# Mutating a minibinder against peptidylprolyl isomerase

The target is peptidylprolyl isomerase: MGVKKVITKPGKGGTPRKGDTVVMHYTGRLENGNKFDSSRDRNQPFETPIGVGRVIRGWDDGILGLGDDPAMQIGEHATLTITSDYGYGERGAGGVIPGGATLIFDVELIDIKRLGGEDPPKKEEL

The starting binder is: MKIEELYYDKEYEGDILTLTFFYKDENGELQVIPQFIEYDLEEEDVTEEEIEEDTEEMLEELNR

Here is the predicted structure of the unmutated complex.
Amino acid sequence: MGVKKVITKPGKGGTPRKGDTVVMHYTGRLENGNKFDSSRDRNQPFETPIGVGRVIRGWDDGILGLGDDPAMQIGEHATLTITSDYGYGERGAGGVIPGGATLIFDVELIDIKRLGGEDPPKKEEL
Amino acid sequence: MKIEELYYDKEYEGDILTLTFFYKDENGELQVIPQFIEYDLEEEDVTEEEIEEDTEEMLEELNR
């Protein structure tokens, strides 16, 4: 399966391209509901280049819409269900994530930062 | 909250070295971030100094 995205709140802004920096909030849980990380708990939006192998594959493919699901839009909330081959594999991670674990991420795409390229996806000024 | 330190595990598979990163939350509980770093050992000899520099850069980005 890899990654499956279910939109929980539709967005209406632009979509990311490979190499963009996405600004996200997320909460990651195991299938049993145990949380293993959350940017919301840190009160710090998470920023990462996307589509370039800096995050687990389920994020790259799920956020960019490289499978059967569409790309995320700015403002969108979604649930990503990521099988272990797109996550941490049979090894897992440090006894926190068991080997073979499916990951459930609740994600929000807050903004897109595009370096050295075309115009930003939005021009809203606050 | 600022993350004070990143911990990592190394995993070697063939010629690929993968680092998985962790931090301790306010309660001392280990958390796993979705970022990782892969090194292609066929293309370069990776030193411990390079790993530490990349880890510090990641920590700075998380605390931005």

All structures here are computed models, and the binding outcomes are predictions drawn from them, not measurements.

## 1. Positions 31 and 61

Does predicted affinity rise or fall with phenylalanine in place of Gln31 and aspartate in place of Glu61? The binder's Gln31 touches target Phe36 and hydrogen-bonds to the target's Asp37 backbone, while its Glu61 forms a salt bridge with target Arg54.

Neither: it stays about level, and the starting design remains the running best. The hydrogen bond and salt bridge both disappear, suggesting neither is essential.

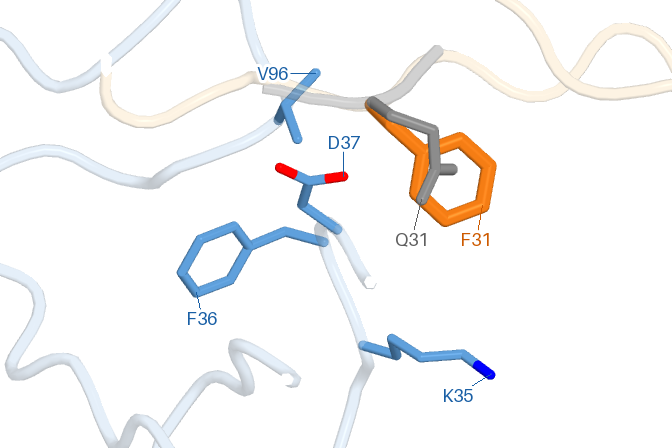
Phenylalanine in place of Gln31 near target Phe36 and Asp37, with the old side chain gray, the new one orange and target residues blue. Each close-up shows one of several predicted models, with close polar atoms joined by dashes; the discussion ignores those that don't recur across predictions.

## 2. Position 61

Does glutamine in place of Glu61, the partner of target Arg54, damage the interface?

No, predicted binding holds, though the mutation is not kept. A hydrogen bond to the target's Glu47 backbone replaces the salt bridge, so the charge seems dispensable.

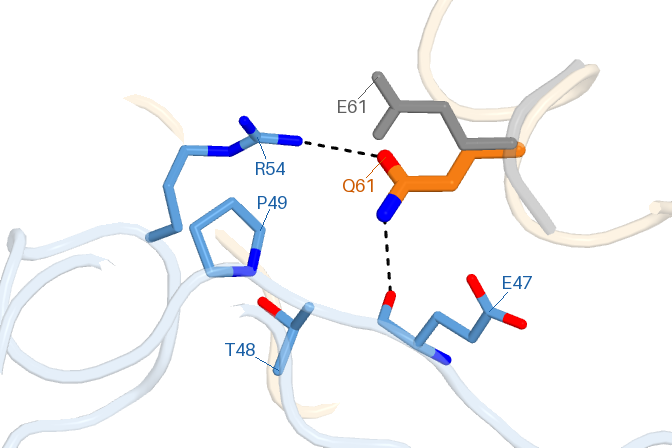
Glutamine in place of Glu61, near target Glu47 and Arg54.

## 3. Position 32

True or false: serine in place of Val32 weakens predicted binding. The valine pairs backbones with target Phe36 and nestles among target Tyr88, Ala93, Val96 and Ile97.

True, the variant is predicted to be weaker. Its placement on the target is uncertain, but a small polar side chain plausibly suits this greasy patch poorly.

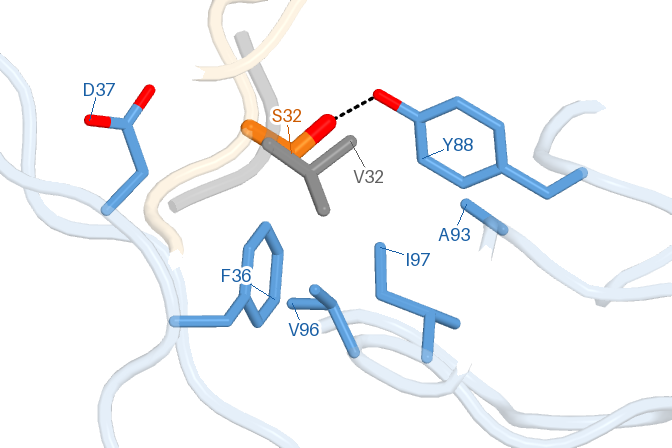
Serine in place of Val32, near target Tyr88, Val96 and Ile97.

## 4. Positions 31 and 32

True or false: with tryptophan in place of Gln31 and tyrosine in place of Val32, predicted binding falls short of the running best. The glutamine lies against target Phe36 and Asp37, the valine in that same greasy patch.

True, it is expected to bind less well. No reliable arrangement emerges. Tyrosine may be too large for the patch, but either mutation could be responsible.

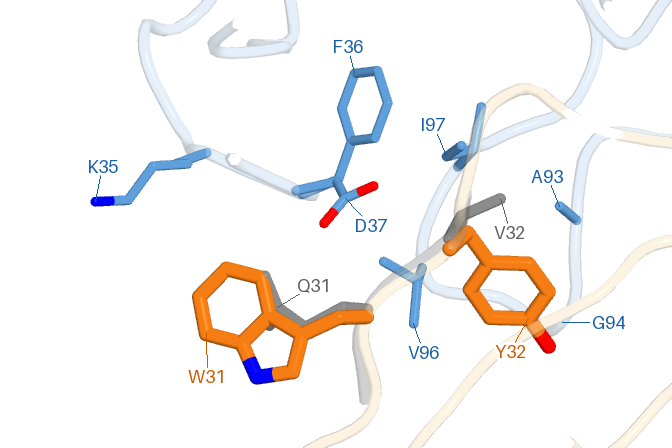
Tryptophan in place of Gln31 and tyrosine in place of Val32, near target Phe36, Asp37 and Ile97.

## 5. Positions 33 and 35

Is predicted affinity gained or lost with proline in place of Ile33 and serine in place of Gln35? The isoleucine's backbone hydrogen-bonds to target Tyr88, and the glutamine rests on target Phe46.

The prediction is a gain, and this variant becomes the running best. Proline keeps the backbone bond, while serine only grazes the target. Binder Glu57 now pairs with target Arg54 and binder Glu61 reaches target Phe46 and Glu47, although binder Phe22 loses its packing. Proline may stiffen the loop, or serine may make room for the helix; their effects cannot be separated.

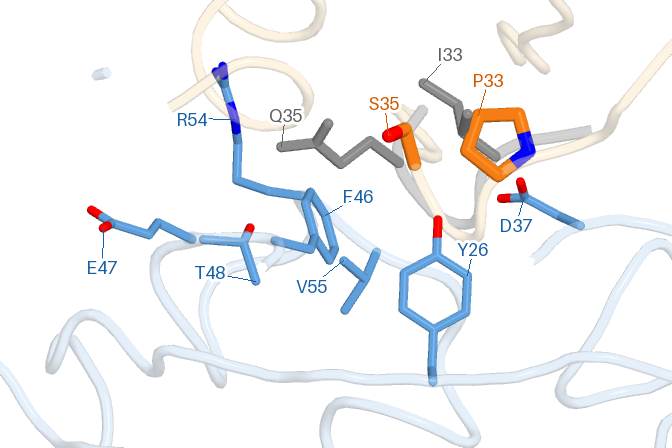
Proline in place of Ile33 and serine in place of Gln35, near target Tyr26, Phe46 and Arg54.

## 6. Position 11

Would serine in place of Glu11, a strand residue lying against target Arg91, harm the interface?

No, binding is expected to hold, and the running best stays. Serine still touches the arginine and adds a hydrogen bond, so a negative charge appears unnecessary.

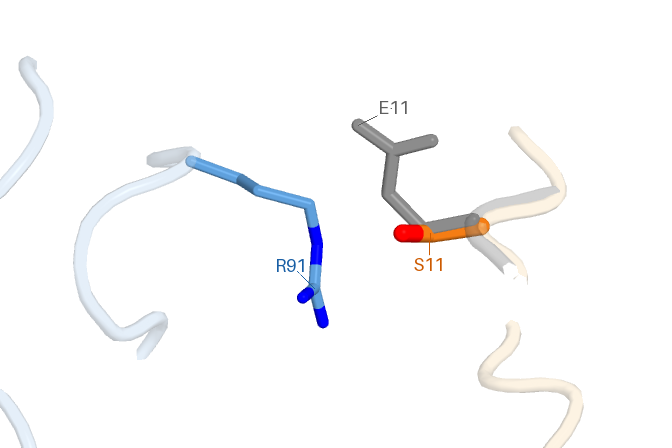
Serine in place of Glu11, beside target Arg91.

## 7. Position 36

True or false: isoleucine in place of the binder's Phe36 lowers predicted affinity. This loop residue pairs backbones with target Arg54 and contacts target Val55, Ile56 and Tyr88.

False, predicted binding strengthens, and the mutation is carried forward. Isoleucine retains the backbone bond and fits along the target loop from Gly53 to Ile56. A compact, branched hydrophobe probably matches this surface better than a flat ring.

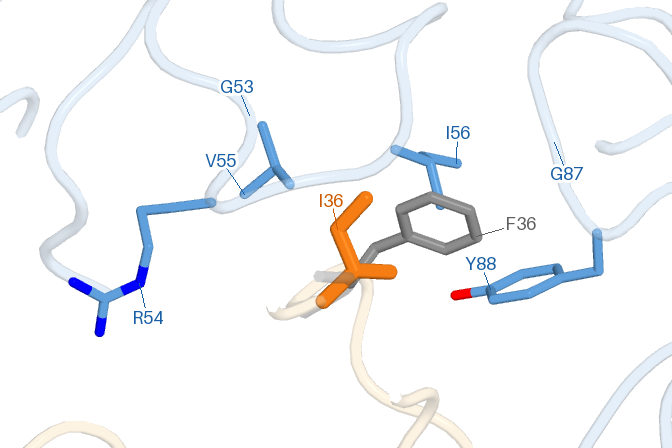
Isoleucine in place of binder Phe36, near target Gly53, Arg54, Val55 and Ile56.

## 8. Positions 36 and 38

True or false: with arginine in place of Ile36 and glutamine in place of Glu38, predicted binding no longer matches the running best. The isoleucine lines the target's Gly53 to Ile56 loop, while the glutamate just brushes target Gly53.

True, modelled binding is weaker. Arginine hydrogen-bonds to the target's Val55 backbone but gives up packing against Gly53 and Arg54, and glutamine finds no lasting partner. Putting charge on a hydrophobic surface is the likelier cost.

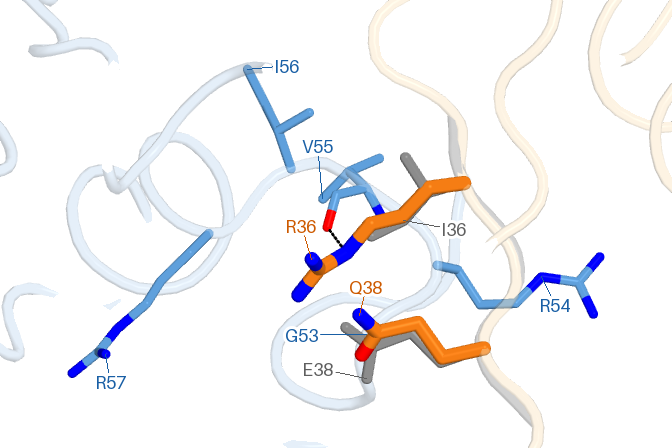
Arginine in place of Ile36 and glutamine in place of Glu38, near target Gly53, Val55 and Ile56.

## 9. Positions 23 and 38

Which way does predicted affinity move with phenylalanine in place of Tyr23 and proline in place of Glu38? The tyrosine, on a strand, hydrogen-bonds to target Asp37 and Arg42; the glutamate skims target Gly53.

It hardly moves, and neither mutation is kept. Phenylalanine loses the hydrogen bonds but still leans on target Arg42, and proline stays peripheral. The tyrosine's hydroxyl looks optional.

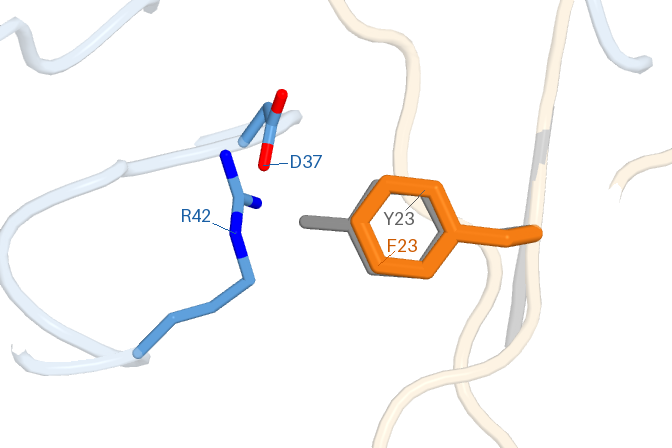
Phenylalanine in place of Tyr23, near target Asp37 and Arg42.

## 10. Position 63

Does tyrosine in place of Asn63, a helix residue only grazing target Gln44, damage the interface?

Yes, predicted binding suffers badly. Tyrosine makes no stable target contact, so local contacts do not explain the drop. Binder Met1 and Tyr23 lose hydrogen bonds to target Arg42 and Asp37, respectively, which may signal a wider shift.

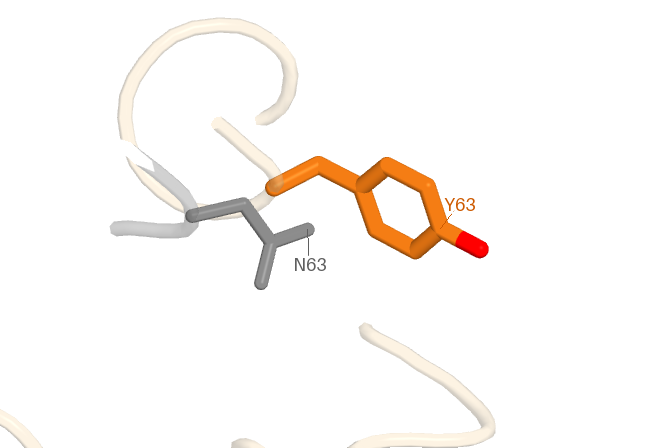
Tyrosine in place of Asn63, with no target residue near enough to draw.

## 11. Positions 36 and 37

True or false: aspartate in place of Ile36 and glutamine in place of Ile37 weaken predicted binding. The first isoleucine covers target Gly53 to Ile56, while the second scarcely reaches target Arg54.

True, the predicted loss is large. Aspartate keeps the backbone bond but packs only against target Val55 and Ile56, where shielding a charge from water is probably costly. Glutamine stays at the margin, though it could unsettle its own strand.

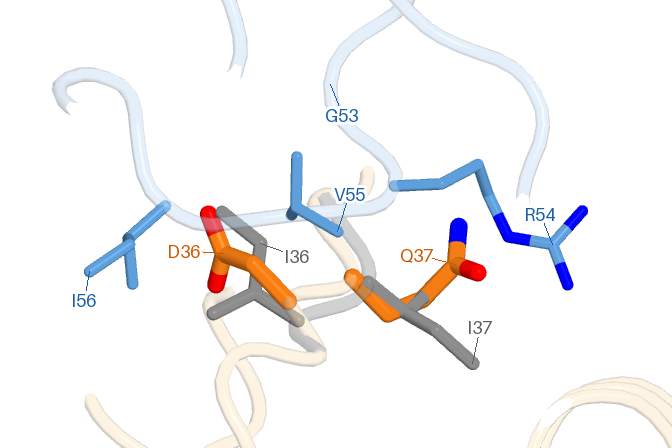
Aspartate in place of Ile36 and glutamine in place of Ile37, near target Arg54, Val55 and Ile56.

## 12. Position 34

True or false: lysine in place of Pro34 leaves predicted binding below the running best. The proline sits among target Tyr26, Phe46 and Trp59 and pairs backbones with target Ile56.

True, the variant is computed to bind less well. Lysine touches more of the pocket, reaching target Phe105 and hydrogen-bonding to target Tyr26. Burying a positive charge, especially near target Arg42, probably outweighs those additions.

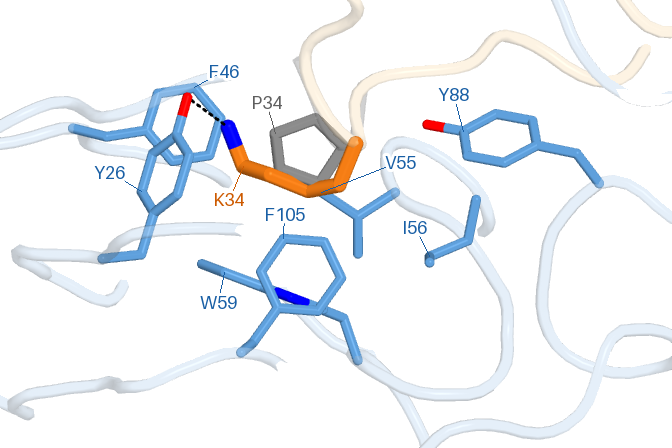
Lysine in place of Pro34, among target Tyr26, Phe46, Trp59 and Phe105.

## 13. Positions 32 and 36

Does predicted affinity climb or drop with alanine in place of Val32 and glutamine in place of Ile36? The valine contacts target Tyr88, Ala93 and Ile97, and the isoleucine target Gly53 to Ile56.

It drops sharply. Both positions keep their backbone bonds, but alanine packs only against target Val96 and Ile97, and glutamine only against target Val55, whose backbone it also hydrogen-bonds. Thinner hydrophobic packing at either site or both is the likely cause.

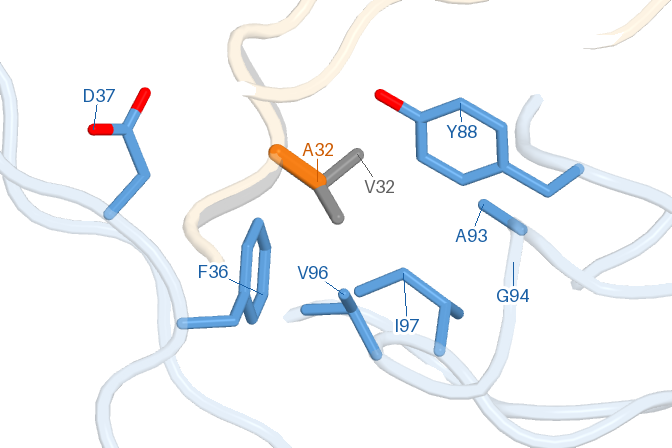
Alanine in place of Val32, near target Tyr88, Ala93, Val96 and Ile97.

## 14. Position 30

Is the interface harmed by serine in place of Leu30, a strand residue resting on target Val96?

No, predicted binding is about the same, and leucine stays. Serine still touches that valine and hydrogen-bonds to the target's Gly94 backbone, perhaps offsetting its smaller surface.

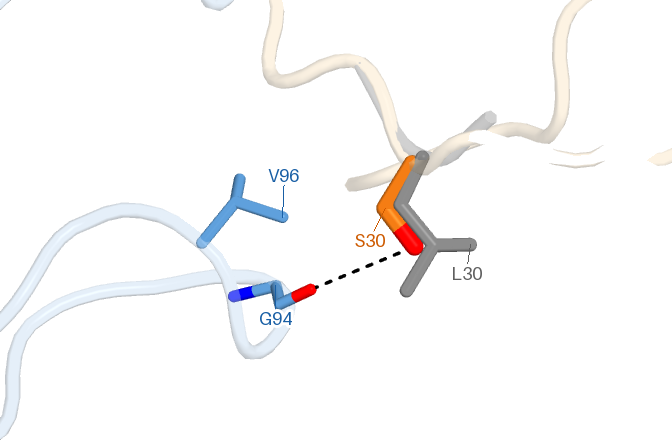
Serine in place of Leu30, near target Gly94 and Val96.

## 15. Positions 11 and 64

True or false: arginine in place of Glu11 and lysine in place of Arg64 reduce predicted affinity. The glutamate touches target Arg91, and the backbone of binder Arg64 hydrogen-bonds to target Gln44.

False, computed binding barely shifts, and neither is kept. The new arginine lies against target Arg91 despite their like charges and bonds to the target's Tyr88 backbone, while lysine makes only glancing contact. Both positions seem tolerant.

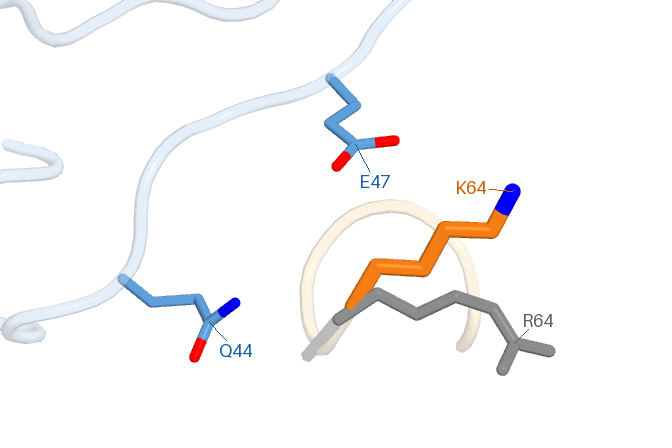
Lysine in place of Arg64, near target Gln44 and Glu47.

## 16. Positions 11 and 31

Does the binder gain or lose predicted affinity with valine in place of Glu11 and lysine in place of Gln31? The glutamate meets target Arg91, and the glutamine target Phe36 and Asp37.

It is predicted to gain, becoming the running best. Valine packs against target Arg91, lysine against target Asp37, and binder Val32 regains target Val96. Lysine may complement the aspartate's charge, though no salt bridge appears, and valine generally suits strands. Neither mutation can be credited alone.

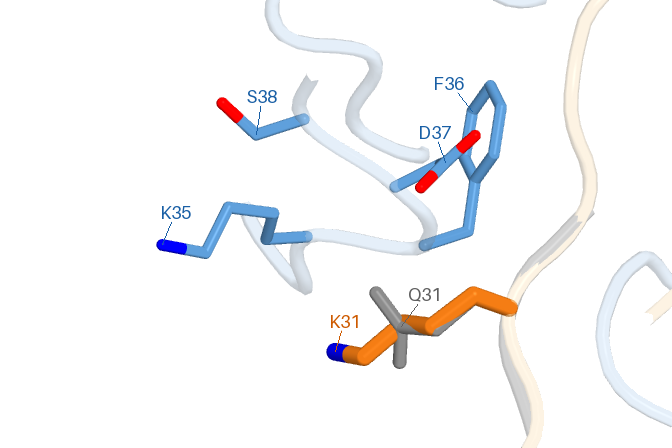
Lysine in place of Gln31, near target Phe36 and Asp37.

## 17. Positions 61 and 62

Would tyrosine in place of Glu61 and glutamine in place of Leu62 damage the interface? From the binder's helix, the glutamate forms a salt bridge with target Arg54 and the leucine covers target Phe46.

Yes, binding is expected to suffer greatly. Tyrosine moves onto target Thr21 and Glu47 to Pro49, while glutamine stays against Phe46. Since earlier variants tolerate losing the salt bridge, a polar residue on that aromatic ring is suspect, though tyrosine's bulk may contribute.

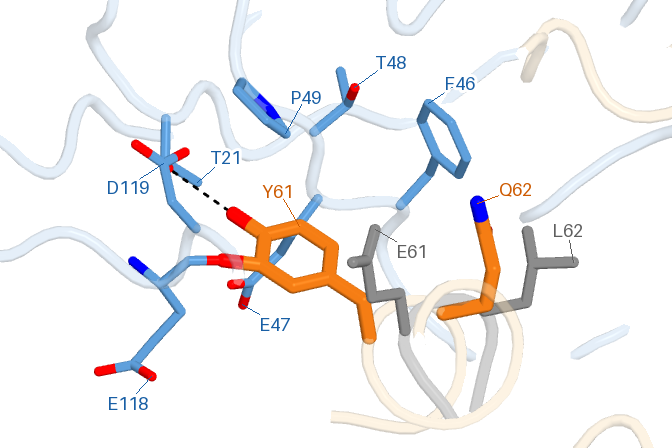
Tyrosine in place of Glu61 and glutamine in place of Leu62, near target Thr21, Phe46 and Glu47.

## 18. Positions 1 and 34

True or false: with alanine in place of Met1 and asparagine in place of Pro34, predicted binding trails the running best. The methionine touches and pairs backbones with target Arg42; the proline contacts target Tyr26, Phe46 and Trp59.

True, modelled binding is far weaker. Alanine lets go of the target, and asparagine stays in the pocket but loses target Tyr26 and Phe46. A polar, more flexible residue probably fits there poorly, though the lost terminal contact may matter too.

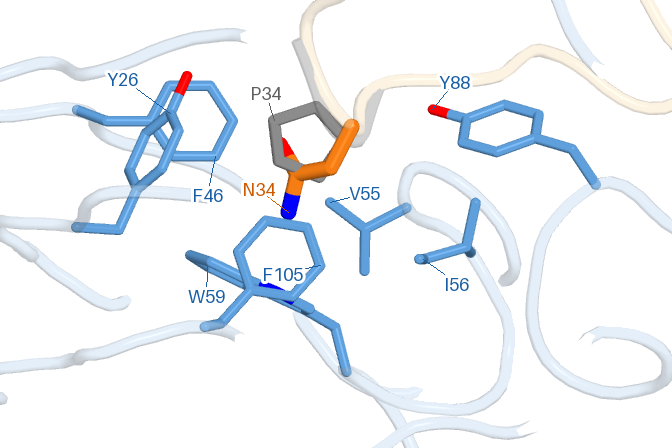
Asparagine in place of Pro34, among target Tyr26, Phe46, Ile56 and Trp59.

## What this target wants

The best design overall is variant 16, predicted to bind far better than the start. It carries Val11, Lys31, Pro33, Ser35 and Ile36: MKIEELYYDKVYEGDILTLTFFYKDENGELKVPPSIIEYDLEEEDVTEEEIEEDTEEMLEELNR

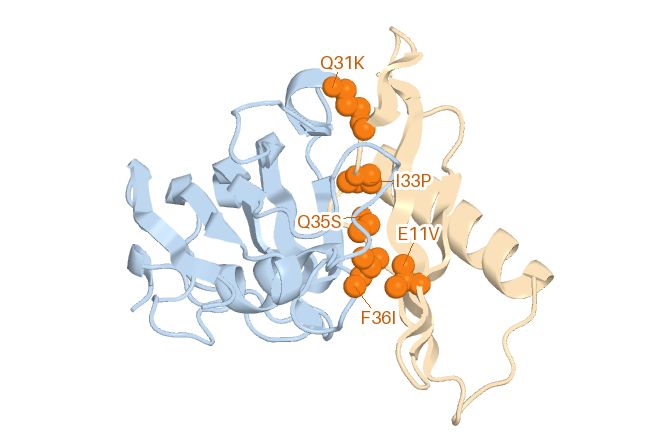
The final complex, with the target pale blue, the binder pale orange and side chains that differ from the start as orange spheres.

The predictions favor a hydrophobic binder loop at positions 32 to 36, with backbone hydrogen bonds to target Phe36, Arg54, Ile56 and Tyr88. Among the residues tried, they prefer valine at 32 for the patch around target Ile97, proline at 34 for the aromatic pocket, and isoleucine at 36 against target Val55 and Ile56. In the binder, Pro33 with Ser35 and Val11 with Lys31 are favored as pairs, and Leu62 looks worth keeping against target Phe46.

Binder positions 11, 23, 30, 31, 61 and 64 tolerate some change, and their individual polar contacts seem to matter less. The predictions argue against polar or charged side chains at 32, 34 and 36, even when these add hydrogen bonds. They also disfavor tyrosine at 63 and, less certainly, anything much smaller or larger than valine at 32.